Mutating a minibinder against ribosomal protein uL18

The target is large ribosomal subunit protein uL18 from Rhodopseudomonas palustris.

Target sequence: MSKLKITNARRKQRVRLSLRRIANGRPRLSVFRSSKHIYAQVIDDLKGETLASASSLEKAMRDTGNTGANIDAAKAVGKLLAERAVKNGVTEVVFDRGGYLYHGRIKALADAARESGLSF

Starting binder: GYEALLDYVERAFRAAGALNTKREMRRYLRNVRRAVDRLSAGVKNEAERQRLKFLFLMFISDSEDAIARASDPAAARSAMRKALRDLERGAQ

In silico complex, binder last:
Amino acid sequence: MSKLKITNARRKQRVRLSLRRIANGRPRLSVFRSSKHIYAQVIDDLKGETLASASSLEKAMRDTGNTGANIDAAKAVGKLLAERAVKNGVTEVVFDRGGYLYHGRIKALADAARESGLSF
Amino acid sequence: GYEALLDYVERAFRAAGALNTKREMRRYLRNVRRAVDRLSAGVKNEAERQRLKFLFLMFISDSEDAIARASDPAAARSAMRKALRDLERGAQ
């Protein structure tokens, strides 16, 4: 039974999110992934609004035949996310990797976003 | 917000912990999709609503793929449990 482990993880997440919302007011680049997909969202936490988003679930990504399971899909999502954010006048964000380690698909998404105009 | 929906999905998975057939697993996923539609409609924060929808769409998509690929129900259930852990991590 992992009840205690889950409770601790949820508490840590709440503290991190609260601190990030207080710390600087910049939009937050939030990422999450599953075995087959990756999603990213630029959030204005003050307004509760999405400023940009991109995912491997989008038709354009699916039409390429790629799943979100690989590095290339993560790069494509990161590039698309950043292009959409920049178009909306957002260039400086805080990167929120959540509970993921900074490597693999998460790192690839972040690197591509930086290369495509986001600063973080 | 998403904590209530996550609790429902986790509890429904455990309550149907005897998901012994692919048909039962697909019914569980249909119930999850209905709950997502219903509960997300009540979330006022737009960014949270969008995050919720994509987290659970990824869970459903991964789970449907696992059911389609698995050679037997136990393999499907094991892969769905991994998809549930991915969802839990994404909700943190």

All structures and outcomes here are computed predictions, and none has been tested in the laboratory.

1. The first mutant carries V36G in binder helix 2, where Val36 has no lasting contact with the target. V36G leaves the design a stronger predicted binder, and this mutant becomes the current lead. Gly36 does not reach the target either, so the contacts offer no explanation for the gain.

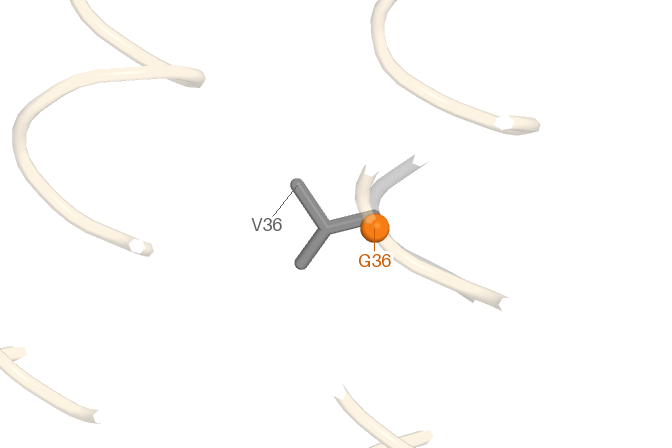
V36G is shown with no target residue near enough to draw; close-ups use gray for the old side chain, orange for the new and blue for the target. Throughout, dashed lines are the polar contacts of just the one model drawn; the text follows the consensus of the predictions, so the two can differ.

2. R51I replaces an arginine in helix 3 that lies against target Phe32. With R51I, predicted binding weakens. Ile51 touches the target's Phe32 and Gln41, but the binder shifts position. A short, branched side chain may be a poor substitute for arginine's long reach and polar tip.

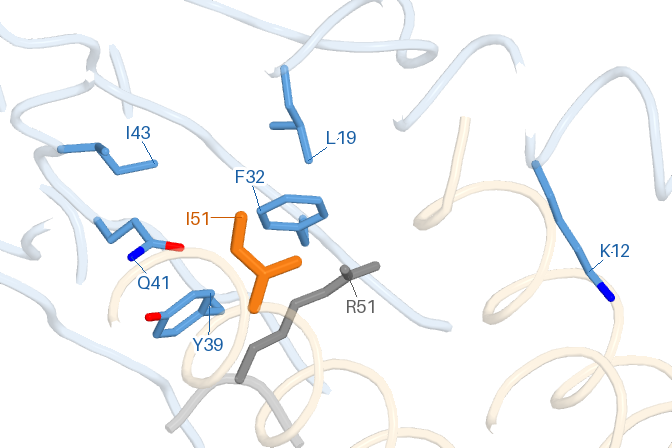
R51I is shown with target Lys12, Leu19, Phe32, Tyr39, Gln41 and Ile43.

3. Here E46L is examined. Glu46, in helix 3, hydrogen-bonds to target Thr50 and pairs its backbone with that of target Gly48. Modelled binding is greatly diminished by the mutation. Leu46 keeps the backbone pairing but loses Thr50, and binder Ala47 loses its backbone hydrogen bond to target Gln41. Leucine appears to unsettle this end of the helix.

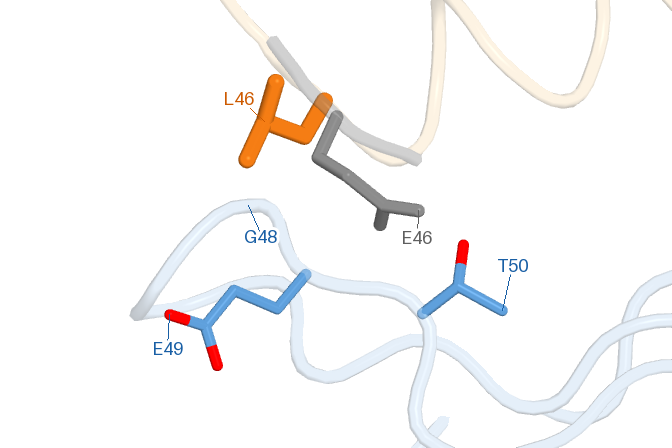
E46L is shown with target Gly48, Glu49 and Thr50.

4. L57W/Q92K changes binder Leu57, in helix 3, which grazes the target's own Leu57, and the terminal Gln92, which has no stable contact in the current lead. This pair reduces predicted binding. Trp57 rests more fully against target Leu57 and Lys92 finds no partner, while binder Asp62 loses its hydrogen bond to the target's Ser35 backbone. The bulky ring may displace the helix, though either mutation could be responsible.

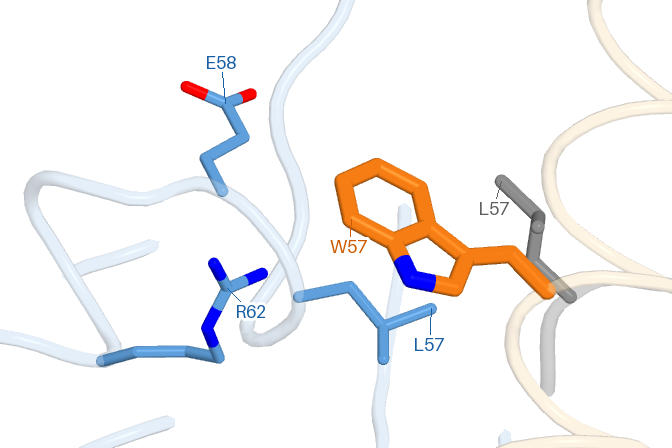
L57W is shown with target Leu57, Glu58 and Arg62.

5. G90V adds a side chain in helix 4, where Gly90 only brushes target Phe32 and Tyr100. For this mutant, the computed strength of binding shrinks sharply. Val90 meets target Ser34, and binder Leu57 and Asp62 gain contacts. However, binder Glu46 and Gln50 lose their hydrogen bonds to target Thr50, and Ala47 leaves target Glu49. The added bulk may tilt the binder and loosen the far end of the interface.

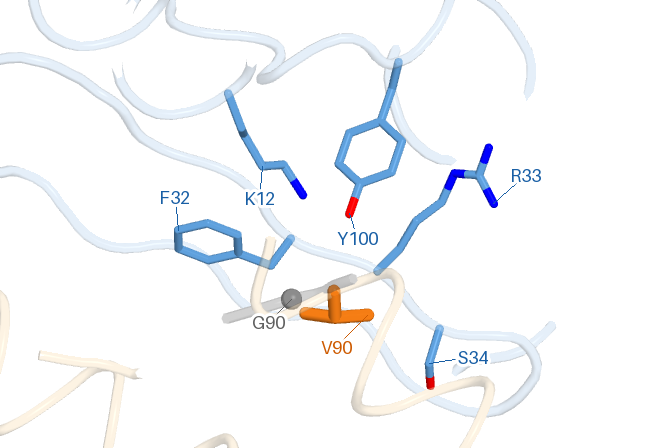
G90V is shown with target Lys12, Phe32, Arg33, Ser34 and Tyr100.

6. D86V/R89S alters helix 4, where Asp86 sits against target Ser34 and hydrogen-bonds to the Ser35 backbone, and Arg89 leans on target Tyr100. The mutant behaves as a severely compromised binder in the prediction. Val86 only skims target Arg33 and Ser34, Ser89 has no steady partner, and helix 3 again loses hydrogen bonds to target Thr50. Both mutations remove a contact, so their shares of the loss cannot be separated.

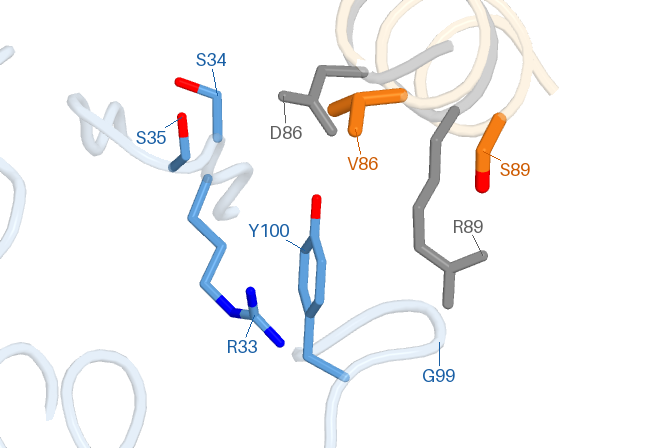
D86V/R89S is shown with target Arg33, Ser34, Ser35, Gly99 and Tyr100.

7. E3K/D62H changes Glu3 in helix 1, which has no persistent contact in the current lead, and Asp62 in helix 3, which hydrogen-bonds to target Ser34 and the Ser35 backbone and touches Lys36. The pair leaves the design a far weaker predicted binder. It cannot be placed reliably on the target, so new contacts are unknown. Losing Asp62's hydrogen bonds is a plausible cause, but both mutations also remove negative charge from a binder facing a basic surface.

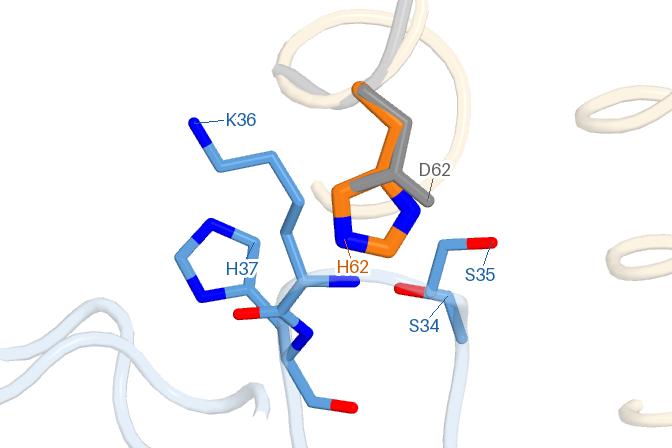
D62H, overlaid on the current lead's pose, is shown with target Ser34, Ser35, Lys36 and His37.

8. L57A shortens the helix 3 leucine that grazes target Leu57. With L57A, predicted binding holds steady, and the current lead stays as it is. Ala57 makes the same glancing contact, suggesting that this position lies at the rim and contributes little.

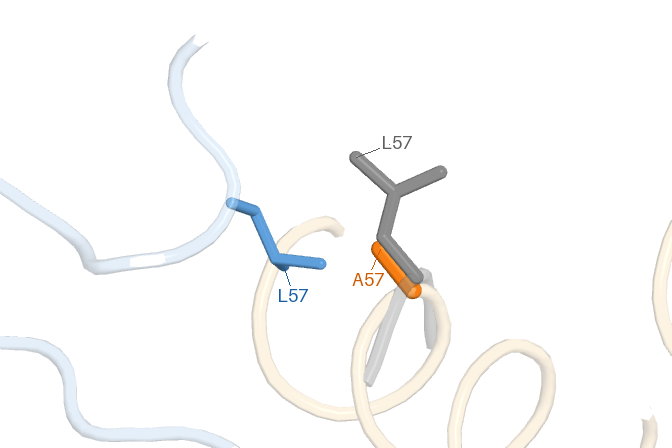
Binder mutation L57A is shown with the target's Leu57.

9. Next comes L55M, at a helix 3 leucine resting on target Phe32. Modelled binding is enhanced by it, and the mutant becomes the current lead. Met55 keeps the Phe32 contact while its neighbors rearrange: binder Arg51 trades Phe32 for a hydrogen bond to target Ser30, and binder Met58 gains contact with target Ile38 and Leu57. Flexible, unbranched methionine probably covers the aromatic ring while letting the helix settle more snugly.

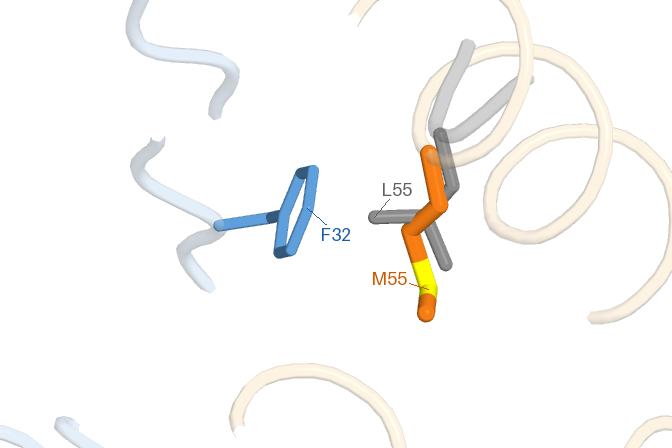
L55M is shown with target Phe32.

10. D86W replaces the helix 4 aspartate that touches target Ser34 and hydrogen-bonds to the side chain and backbone of Ser35. Relative to the current lead, it reduces predicted binding. Trp86 spreads over target Arg33, Ser34 and Ser35 but makes no hydrogen bonds there. Together with the valine mutant, this suggests that the polar loop is better served by a hydrogen-bond acceptor than by nonpolar surface.

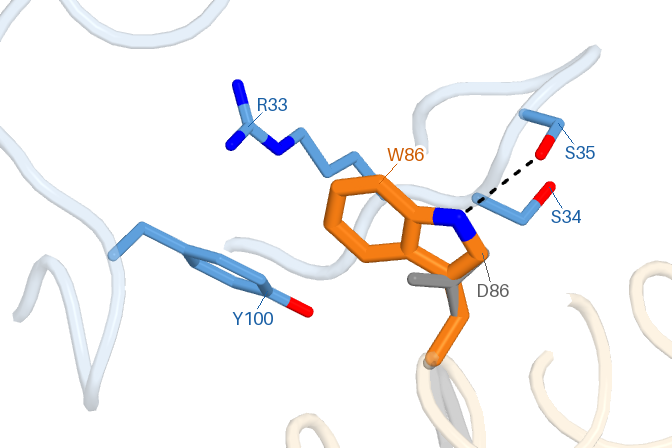
D86W is shown with target Arg33, Ser34, Ser35 and Tyr100.

11. E46D shortens the helix 3 glutamate that bonds to the target's Gly48 backbone and to both the side chain and backbone of Thr50. For this mutant, the computed strength of binding shrinks. Asp46 keeps the bonds to the target backbone but misses the Thr50 side chain, and binder Gln50 loses its hydrogen bonds to target Tyr39, Thr50 and Ser53. The charge is unchanged, so the cost may lie in disturbing these neighboring bonds.

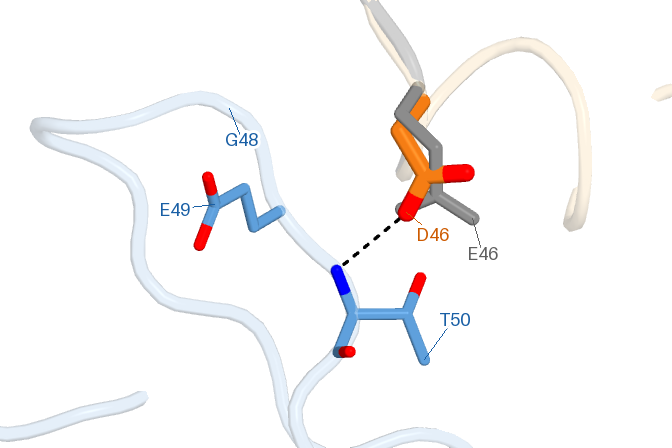
E46D is shown with target Gly48, Glu49 and Thr50.

12. E46P/F54M changes two helix 3 residues: Glu46, bonded to target Gly48 and Thr50, and Phe54, lying against target Tyr39, Ser55 and Leu57. The mutant behaves as an improved binder in the prediction, and both mutations enter the current lead. Yet Pro46 only brushes Gly48, Met54 retains just Tyr39, and binder Asn45 loses touch with Gly48, so the contacts do not explain the gain. Proline often suits the start of a helix and may steady it where leucine and aspartate do not, but neither mutation can be credited alone.

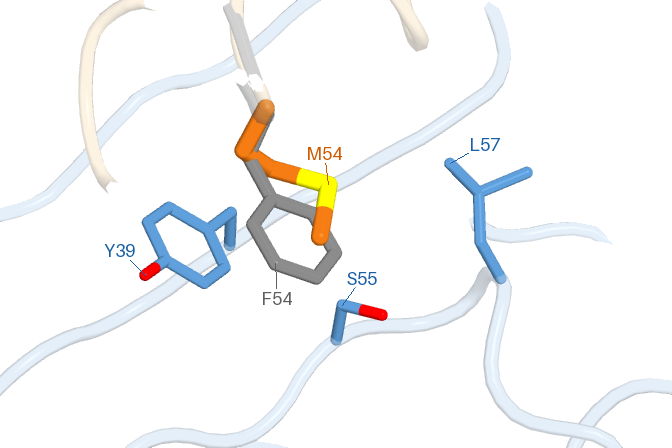
F54M is shown with target Tyr39, Ser55 and Leu57.

13. R51Y/L87Y replaces Arg51 in helix 3, now hydrogen-bonded to target Ser30 and the Val31 backbone, and Leu87 in helix 4, which lightly touches target Phe32. The pair leaves the design a much weaker predicted binder. Tyr51 lies against target Phe32, Tyr39 and Gln41 without arginine's hydrogen bonds, and Tyr87 still only grazes Phe32. Binder Asp62 also loses its bond to the target's Lys36 backbone. As with isoleucine, broader contact at position 51 seems a poor trade for arginine, although L87Y may contribute.

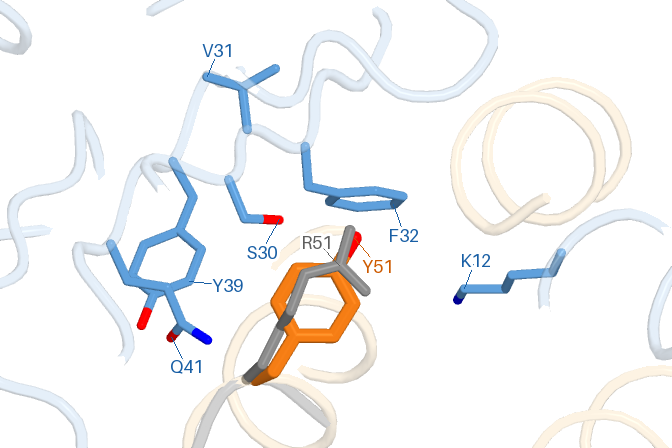
R51Y is shown with target Lys12, Ser30, Val31, Phe32, Tyr39 and Gln41.

14. D62E lengthens the helix 3 aspartate that hydrogen-bonds to target Ser34 and the backbones of Ser35 and Lys36. With D62E, predicted binding weakens. Glu62 keeps Ser34 and Lys36 but loses Ser35, and binder Met58 comes away from target Arg33 and Tyr39. The extra methylene probably holds the helix slightly off the target, so length appears to matter even when charge is preserved.

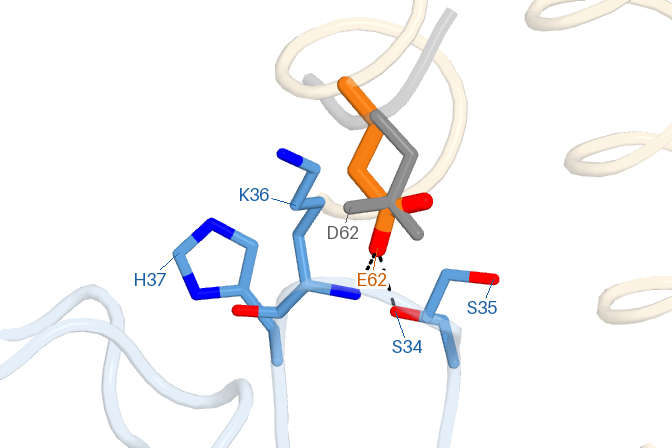
D62E is shown with target Ser34, Ser35, Lys36 and His37.

15. K82T replaces a helix 4 lysine that hydrogen-bonds to target Ser35. Modelled binding is essentially unaffected by it, and the mutation is not kept. Thr82 makes only faint contact with Ser35, while binder Asp65 gains contact with target Lys36. The lysine's bond may be worth little, or the new contact may offset its loss.

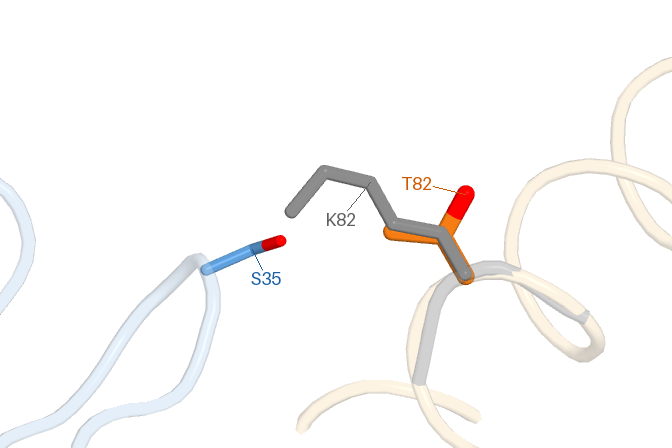
K82T is shown with target Ser35.

16. G90V is now tried on the current lead, whose helix 4 glycine still just brushes target Phe32 and Tyr100. The mutation reduces predicted binding. Val90 now presses against Phe32. Binder Arg51 also moves onto that ring and loses its bond to the target's Val31 backbone, while binder Met58 trades target Ile38 and Tyr39 for Ser34. In both backgrounds, valine here seems to pull helix 3 from its preferred position.

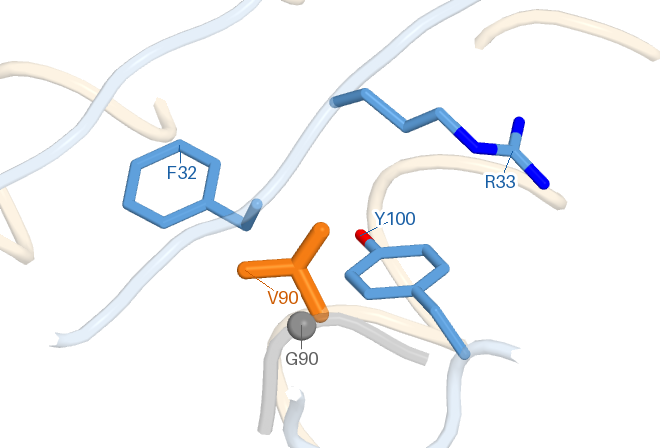
G90V is shown with target Phe32, Arg33 and Tyr100.

17. D7L/D62W changes Asp7 in helix 1, which has no lasting target contact, and Asp62 in helix 3, which is hydrogen-bonded along the target loop from Ser34 to Lys36. For this mutant, the computed strength of binding shrinks drastically, and no dependable binding arrangement emerges. Tryptophan is probably too large for the loop and cannot accept hydrogen bonds as aspartate does. That fits the other position 62 mutants, though D7L is not tested alone.

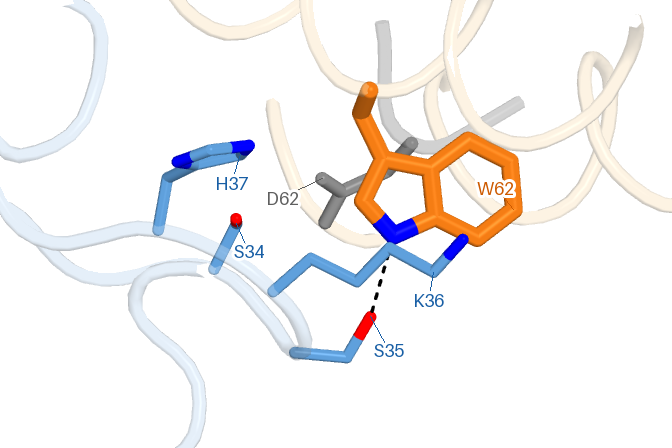
D62W, overlaid on the current lead's pose, is shown with target Ser34, Ser35, Lys36 and His37.

18. L6F enlarges a helix 1 leucine that grazes target Ala9. The mutant behaves as a compromised binder in the prediction. Phe6 makes no stable target contact, and losing so faint a touch hardly explains the result. The ring may instead disturb the binder's own packing.

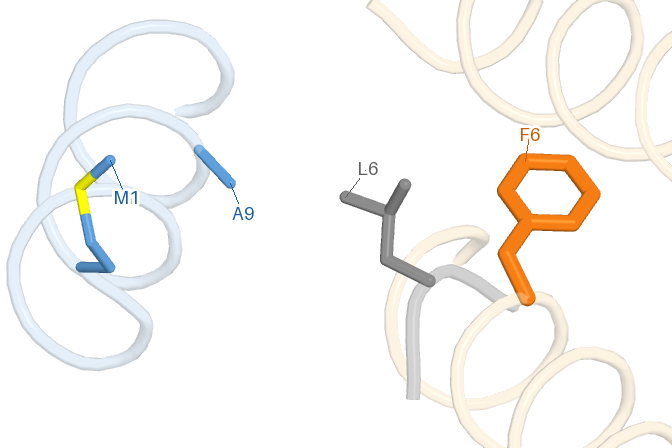
L6F is shown with target Met1 and Ala9.

The best design overall is mutant 12, which carries V36G/E46P/F54M/L55M. It is predicted to bind far better than the starting binder, and its interface is modelled with confidence.

Final binder: GYEALLDYVERAFRAAGALNTKREMRRYLRNVRRAGDRLSAGVKNPAERQRLKMMFLMFISDSEDAIARASDPAAARSAMRKALRDLERGAQ

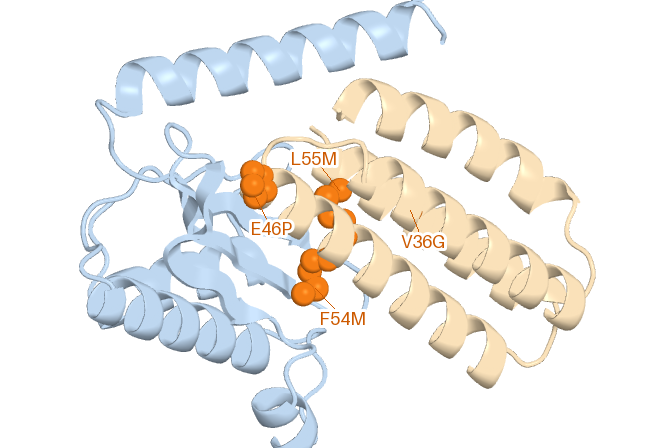
The final complex is shown with the target in pale blue, the binder in pale orange and the mutated side chains as orange spheres.

Against this target, the predictions favor a binder whose helix 3 combines flexible nonpolar side chains with well-placed polar ones. Met55 and Met58 cover target Phe32, with Met58 also reaching Ile38 and Tyr39, and Met54 rests on Tyr39. Of these methionines, only Met55 shows a predicted benefit in isolation. Binder Arg51 suits target Ser30 and the Val31 backbone, Gln50 hydrogen-bonds to target Tyr39, Thr50 and Ser53, and Ala47 makes backbone bonds with target Gln41 and Gly48. At the start of the helix, Pro46 is favored in combination with Met54.

For the target loop from Ser34 to Lys36, the predictions favor short, acidic hydrogen-bond acceptors at binder positions 62 and 86, supported by a salt bridge from binder Asp65 to target Lys36. Binder positions 57 and 82 tolerate smaller residues, and Gly36 is favored for reasons the contacts do not reveal.

The predictions disfavor lengthening Asp62, putting nonpolar or aromatic residues at binder positions 51, 62 or 86, and filling the space at Gly90 with valine. Leucine or aspartate at position 46 and phenylalanine at position 6 also fare poorly. Added contact at one residue repeatedly fails to improve predicted binding when it costs hydrogen bonds there or elsewhere in the interface.